# Side-chain edits in a minibinder against the terminase large subunit

The target was the terminase large subunit.

Target sequence: MSFSSARNSGRDIAAGFSPPRRMPISEAVRKFMRVPKGAGNSVPWDPELTPYIIEPMNCLSSREYDAVIFVGPARTGKTIGLIDGWIVYTIVCDPSDMLVVQMTEDKAREHSKKRLDRTFRSSAAVKKRMSPRRNDNNVHDKTFRDGSFLKIGWPSVNIMSSSDYRFVALTDYDRFPENIDSEGDGFSLASKRTTTFMSAGMTLVESSPGRDICDTK

Starting binder: MESIFETIKEVIDDDGLRIRVYPPDDDQYVVIMKVPKGKTDNPFINRLIKLLSQSKKLEDARKILEKLR

In silico complex, binder last:
């Protein structure tokens, strides 16, 4: 028995199978993601509070673009709705290998433990996709029931050049080093990770306005 | 709902790079850039992201975007 014969895509079509219908990302996030409030509490995500992120959220599932760049202040809801929303959508609606890059290892750990773990526990849809194995839910590496990967990392060649990912999110990009381990800028490295997936890949860059170059040193 | 998001400026260059600027609150801006398939190798994109991240006011963002023509 070979994997080639197991593909049998023609027979799947003949059996009438069709891929699951994906919904707009903003609709999925409204349905499946709750926003942690601390002390174990959570509330539904409310798209009316953060109108500027709806267009970029829904562009992330487009096959017309290879990248979406969002530059906007925190009050736009980019951290929760855009970043964490895309992660939840990917897990529930379009399972794929995904890399999320925070500006430092400590920020990556904080994102994983303080935001994602809480968000995942509060979502019934995400909980159904989580692996029952404890070794599959690590701080920087999360494997889901269907075998898809979520890496939460930081700007280093070992993270950004060692594996291909269908989806890459670069967060706080205004705080990234200009050159990552002498291998180039973060956007160029991220875009190379998604190239294997051609039209199905997507890179998000999330950045803040209003930082002077003197402030960033 | 859709009318509240009127674009101040939209630029589409020869390669189909789409850039939209929305009116922000309190003199800040929101910029959405959409990069067409096969065009992520453009070195201008990283430079543009950095320039927009350095801008503090809508007027500065407009000047940067006007230079893209």
């Amino acid at each position: 028995m070979s994997f080639s014969s197991a593909r049998n895509s023609g027979r799947d079509i003949a059996a009438g199978f069709s891929p699951p219908r994906r919904m707009p990302i903003s609709e999925a996030v409204r349905k499946f993601m709750r926003v942690p409030k601390g002390a174990g509490n959570s509330v539904p995500w409310d798209p009316e509070l953060t109108p500027y992120i709806i267009e970029p959220m829904n562009c992330l599932s487009s096959r017309e673009y290879d990248a979406v760049i969002f530059v906007g202040p925190a009050r736009t809801g980019k951290t929760i709705g855009l970043i964490d929303g895309w992660i939840v959508y990917t897990i529930v609606c379009d399972p794929s290998d995904m890399l999320v890059v925070q500006m430092t290892e400590d920020k990556a750990r904080e994102h994983s433990k303080k935001r994602l773990d809480r968000t995942f526990r509060s979502s019934a849809a995400v909980k159904k996709r989580m692996s029952p194995r404890r070794n599959d839910n690590n701080v920087h590496d999360k494997t889901f029931r269907d075998g898809s990967f979520l890496k939460i990392g930081w700007p280093s060649v070992n993270i950004m050049s060692s594996s291909d990912y269908r989806f890459v999110a670069l967060t706080d990009y205004d705080r990234f080093p200009e050159n990552i381990d002498s291998e180039g800028d973060g956007f160029s490295l991220a875009s190379k990770r998604t190239t294997t997936f051609m039209s199905a890949g997507m890179t998000l860059v999330e950045s803040s306005p209003g930082r002077d170059i003197c402030d960033t040193k | 709902m859709e009318s509240i998001f009127e674009t101040i400026k939209e630029v589409i260059d020869d390669d189909g790079l789409r850039i939209r600027v929305y009116p922000p609150d309190d003199d800040q801006y929101v910029v959405i850039m959409k990069v067409p398939k096969g065009k992520t190798d453009n070195p201008f994109i990283n430079r543009l992201i950095k320039l927009l991240s350095q801008s503090k006011k809508l007027e500065d963002a407009r000047k940067i975007l006007e230079k893209l023509r």

All structures were modelled, and all binding outcomes were predicted from them rather than measured.

## 1. p.Phe5Tyr + p.Asn46Thr

Binder loop residue Phe5 had no steady target contact, while helical Asn46 hydrogen-bonded to target Tyr173 and lay against it and Asp185. Predicted binding was on par with the starting design, which remained the running best. Tyr5 also stayed out of contact, and Thr46 only grazed target Asp185 and Ser188, suggesting that the hydrogen bond was dispensable.

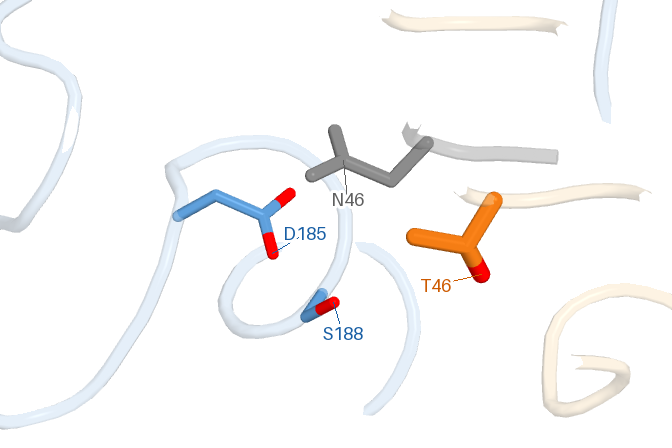
The p.Asn46Thr site near target Asp185 and Ser188, with the old binder overlaid on the new pose (old side chain gray, new orange, target residues blue). The close-ups each come from a single predicted structure, whose polar contacts are dashed; the discussion ignores those that don't recur across predictions.

## 2. p.Lys37Arg

In a binder loop, Lys37 hydrogen-bonded to the backbone of target Arg63 and Ser199 and also touched Glu64 and Asp66. Checked in silico, the edit looked neutral and was not kept. Arg37 retained the bond to target Arg63 and made a main-chain bond with Glu64 but lost the one to Ser199, apparently an even trade.

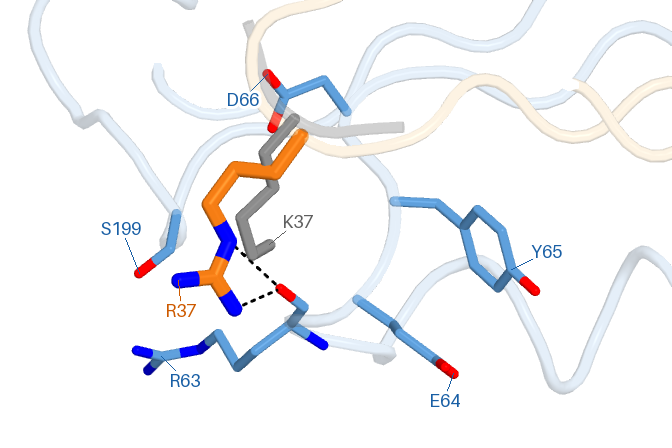
The p.Lys37Arg site with target Arg63, Glu64, Asp66 and Ser199.

## 3. p.Asn42Pro

Asn42, early in the binder helix, had no lasting contact with the target. Carrying proline there, the modelled complex appeared more stable, and this design became the running best. Pro42 rested against target Phe187 and Ser188, and binder Thr40 gained a hydrogen bond to target Asp66. Proline is well tolerated in a helix's first turn, and its ring probably supplied a rigid, nonpolar partner for the target's phenylalanine.

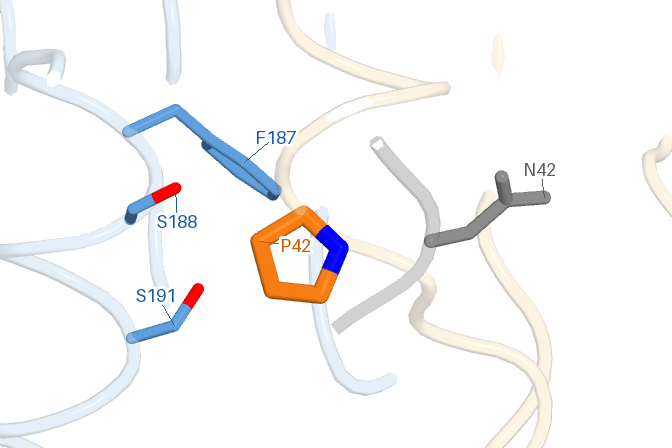
The p.Asn42Pro site with target Phe187, Ser188 and Ser191.

## 4. p.Tyr29Arg + p.Val35Leu

Binder loop residue Tyr29 brushed target Val71, Gly72, Pro73 and Pro209. Val35, in the binder's second strand, made main-chain bonds with target Asp66 and Ala67 and sat against the latter. The edits yielded a looser predicted binder and were discarded. Arg29 remained peripheral, while Leu35 kept those contacts and also reached target Ile69 and Phe187. The contacts did not explain the decline; leucine's lower strand propensity may have contributed, but neither edit was tested alone.

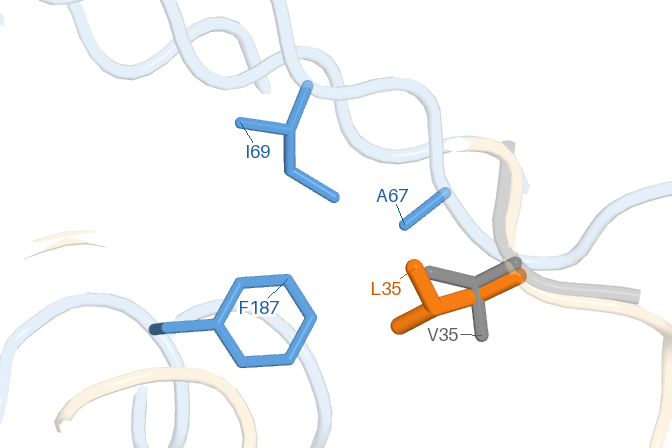
The p.Val35Leu site with target Ala67, Ile69 and Phe187.

## 5. p.Arg20Ile

Arg20, in the binder's first strand, formed a salt bridge with target Glu55. The variant's computed binding matched that of the running best, which stood. Ile20 hardly reached the glutamate. The bridge probably added little, perhaps because binder Lys34 also paired with that charge.

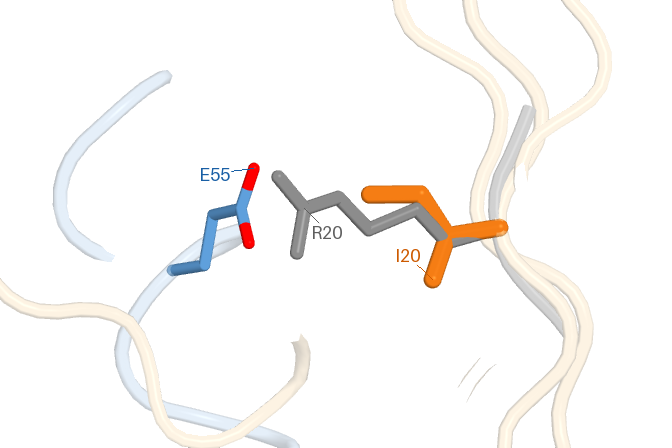
The p.Arg20Ile site with target Glu55.

## 6. p.Gln28Met + p.Val31Ala

Binder loop residue Gln28 skimmed target Pro73, Arg75 and Ile213, and second-strand Val31 paired its backbone with target Val71. In silico, the edits made no clear difference and were dropped. Met28 settled against target Pro73 and Arg75, while Ala31 preserved the pairing, suggesting that position 31 acted mainly through its backbone.

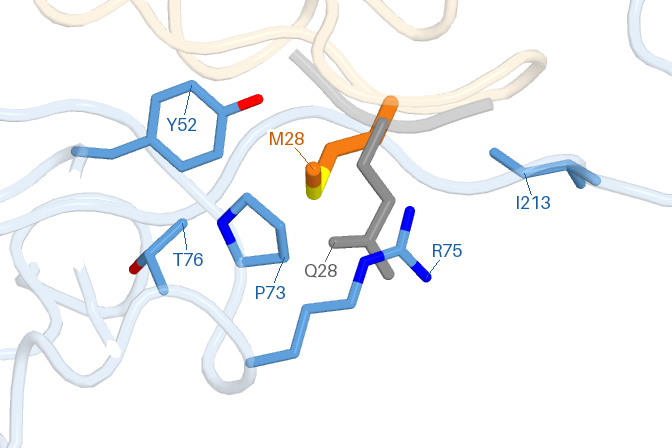
The p.Gln28Met site with target Pro73, Arg75 and Ile213.

## 7. p.Pro36Ile + p.Lys37Arg

Pro36, ending the binder's second strand, lightly touched target Glu64, Tyr65 and Asp66. Binder Lys37 now shared a main-chain bond with target Glu64 and also contacted Asp66 and Ser199. With both edits, the modelled complex appeared more stable than the running best, and both were carried forward.

Ile36 lay against target Tyr65, and Arg37 added hydrogen bonds to the backbone of target Arg63, Tyr65, Met198, Ser199 and Gly201. Arginine's guanidinium group can engage several carbonyls at once, yet this edit alone had been neutral in design 2. Isoleucine may therefore have helped through its own packing, by positioning the arginine, or both.

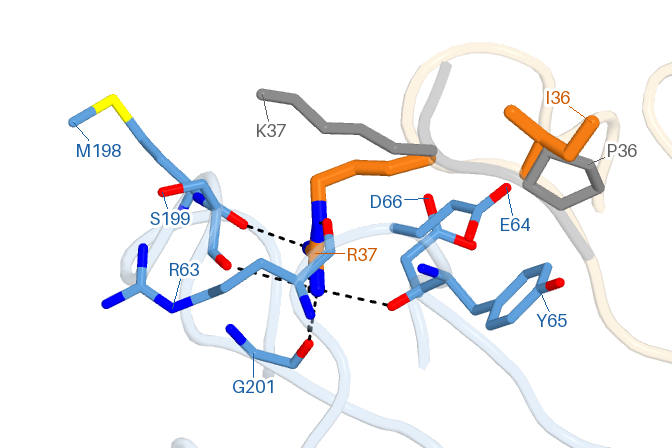
The p.Pro36Ile + p.Lys37Arg sites with target Arg63 to Asp66, Met198, Ser199 and Gly201.

## 8. p.Ile4Phe + p.Asn46Met

Binder loop residue Ile4 leaned on target Tyr52, while binder Asn46 hydrogen-bonded to target Tyr173 and touched Asp185. Together, the edits gave a binder expected to hold less tightly, and neither was kept. Phe4 had no steady contact, and Met46 touched both target neighbours without the hydrogen bond. Since losing that bond had been tolerated in design 1, lost packing at position 4 was a plausible, though unisolated, cause.

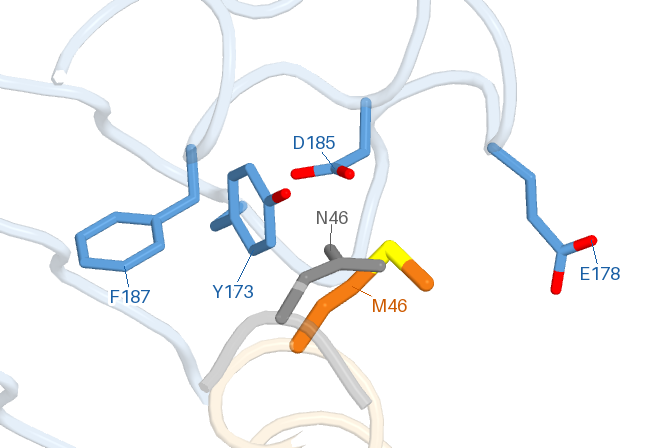
The p.Asn46Met site with target Tyr173, Glu178, Asp185 and Phe187.

## 9. p.Met33Gln

Met33, midway along the binder's second strand, met target Ile69 through both main-chain bonding and side-chain packing. Predicted binding was far weaker than that of the running best, and the edit was rejected. Gln33 kept both contacts, so the likely cause was chemical: an amide of similar size, placed against a hydrocarbon side chain, would shed water without gaining replacement hydrogen bonds.

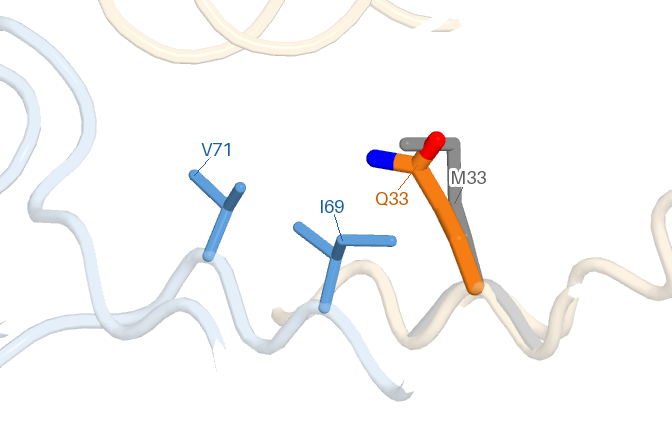
The p.Met33Gln site with target Ile69 and Val71.

## 10. p.Pro43Lys + p.Ile49Met

In the binder helix, Pro43 grazed target Asp185 and Ser188, and Ile49 nestled among target Ile69, Tyr173 and Val205. Checked computationally, the pair looked detrimental and was set aside. Lys43 made no steady contact, Met49 no longer reached target Val205, and binder Ser53 lost its hydrogen bond to target Ser207. Flexible methionine may have fitted this patch less well than branched isoleucine, although removing the proline could also have mattered.

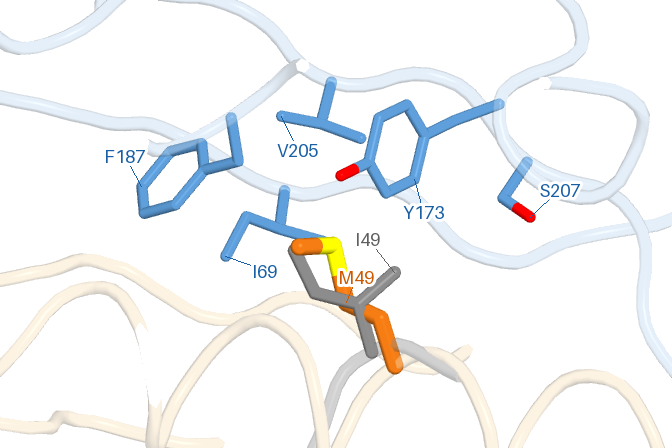
The p.Ile49Met site with target Ile69, Tyr173, Val205 and Ser207.

## 11. p.Ser53Thr

Ser53, late in the binder helix, hydrogen-bonded to target Ser207 and made a main-chain bond with Gly210. With threonine, the predicted complex appeared about as stable as the running best, which was retained. Thr53 lost the main-chain bond but still bonded to target Ser207, so preserving the hydroxyl may have sufficed.

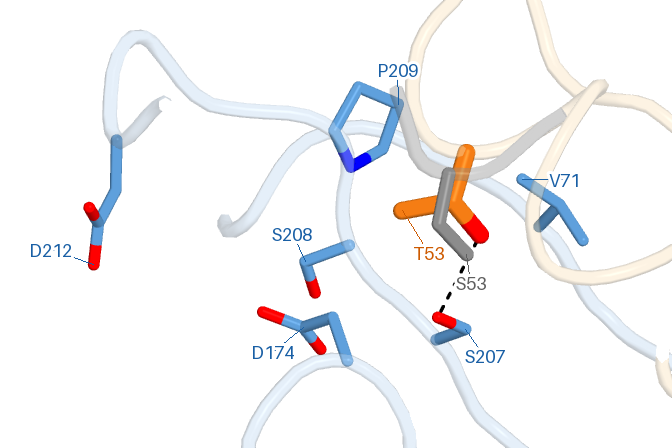
The p.Ser53Thr site with target Asp174, Ser207 and Pro209.

## 12. p.Gln28Arg + p.Asn46Val

Binder Gln28 scarcely touched target Pro73, and binder Asn46 still engaged target Tyr173 and Asp185. The edits yielded a binder predicted to be equivalent to the running best and were not adopted. Arg28 lay against target Pro73 and hydrogen-bonded to the Arg75 backbone, while Val46 contacted target Asp185 and Phe187. The bond to target Tyr173 again seemed expendable, unless the new contacts offset its loss.

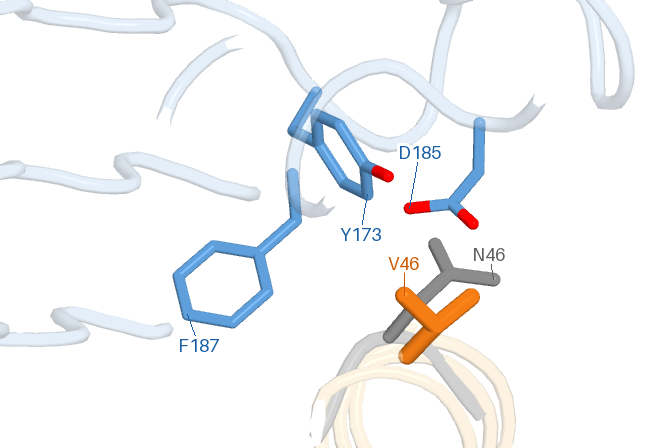
The p.Asn46Val site with target Tyr173, Asp185 and Phe187.

## 13. p.Tyr29Phe + p.Lys34Tyr

Binder Tyr29 now rested on target Pro209, and second-strand Lys34 formed a salt bridge with target Glu55 while touching Cys59 and Tyr65. This variant's computed binding was stronger, and it became the running best.

Phe29 kept the proline contact. Tyr34 hydrogen-bonded to target Glu55 and spread across it, Pro56, Cys59, Tyr65 and Val68. A ring tipped with a hydroxyl plausibly suited this largely nonpolar patch with an acidic edge, although its contribution was not separated from that of Phe29.

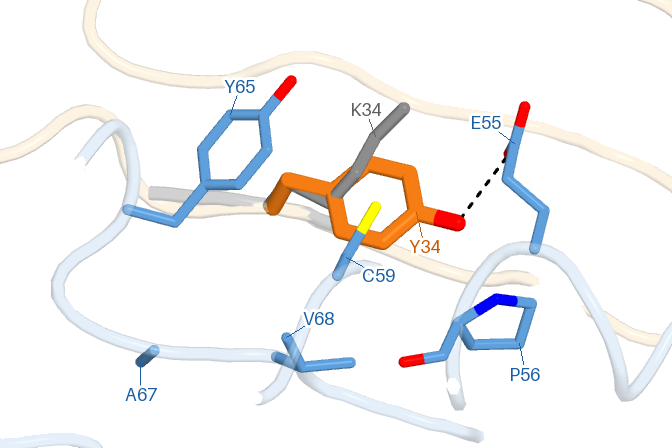
The p.Lys34Tyr site with target Glu55, Pro56, Cys59, Tyr65 and Val68.

## 14. p.Ile32Thr + p.Ile45Val

Binder strand residue Ile32 contacted target Pro56 and Phe70, and helical Ile45 contacted target Phe187. In silico, the pair looked neither better nor worse and was left out. Thr32 and Val45 kept the same partners, suggesting that both sites tolerated smaller β-branched side chains.

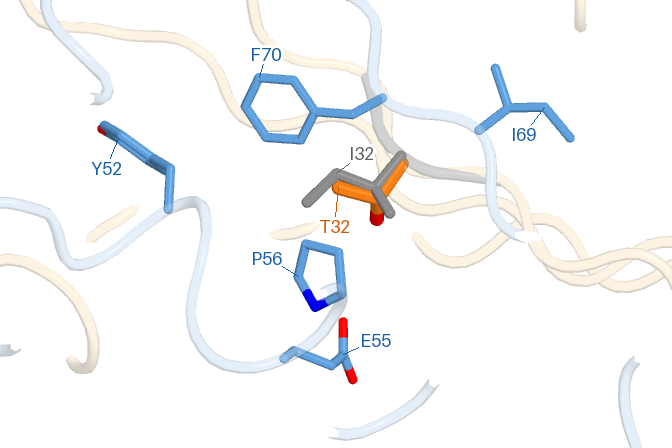
The p.Ile32Thr site with target Pro56 and Phe70.

## 15. p.Phe5Tyr + p.Arg18Gln

Binder Phe5 now brushed target Glu55, and first-strand Arg18 brushed target Tyr65. Carrying both edits, the modelled complex appeared as stable as the running best, which stayed in place. Tyr5 touched target Tyr52 and Glu55 and bonded to the former's backbone, while Gln18 hydrogen-bonded to target Tyr65. These gains may have been offset elsewhere, as binder Arg37 lost a salt bridge with target Asp66.

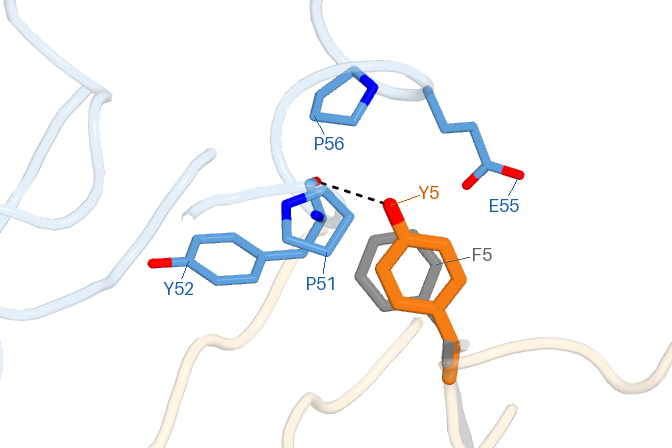
The p.Phe5Tyr site with target Pro51, Tyr52, Glu55 and Pro56.

## The final design and what the predictions favored

The best design carried p.Tyr29Phe + p.Lys34Tyr + p.Pro36Ile + p.Lys37Arg + p.Asn42Pro. It was predicted to bind far better than the starting design, with a confidently modelled interface.

Final binder: MESIFETIKEVIDDDGLRIRVYPPDDDQFVVIMYVIRGKTDPPFINRLIKLLSQSKKLEDARKILEKLR

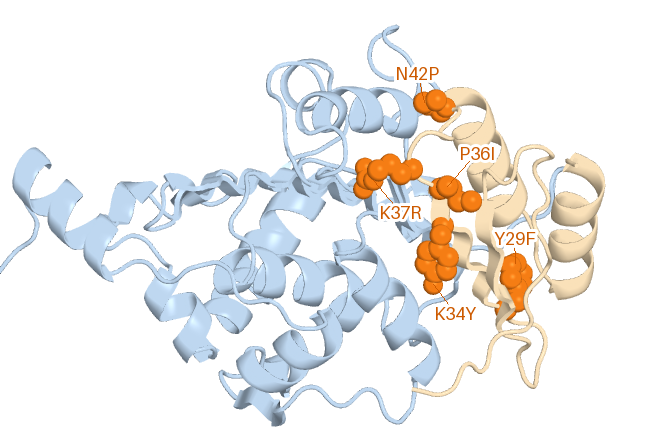
The final complex, with the target pale blue, the binder pale orange and side chains that differ from the start as orange spheres.

The predictions favored a binder whose second strand paired, through residues 31, 33 and 35, with the backbone of target Val71, Ile69, Ala67 and Asp66, while its helix covered target Tyr173, Phe187 and Val205. The clearest side-chain preferences were nonpolar Met33 against target Ile69 and Pro42 against target Phe187. Two further preferences emerged only as pairs: Tyr34 beside target Glu55 together with Phe29, and Ile36 on target Tyr65 together with Arg37 bonding to the target backbone.

The models argued most strongly against a polar amide at binder position 33. They also favored keeping Ile4, Val35 and Ile49, although each was replaced only alongside another edit. Binder positions 5, 18, 20, 28, 31, 32, 45 and 53 tolerated the substitutions tried, and extra peripheral contacts did not reliably improve predicted binding.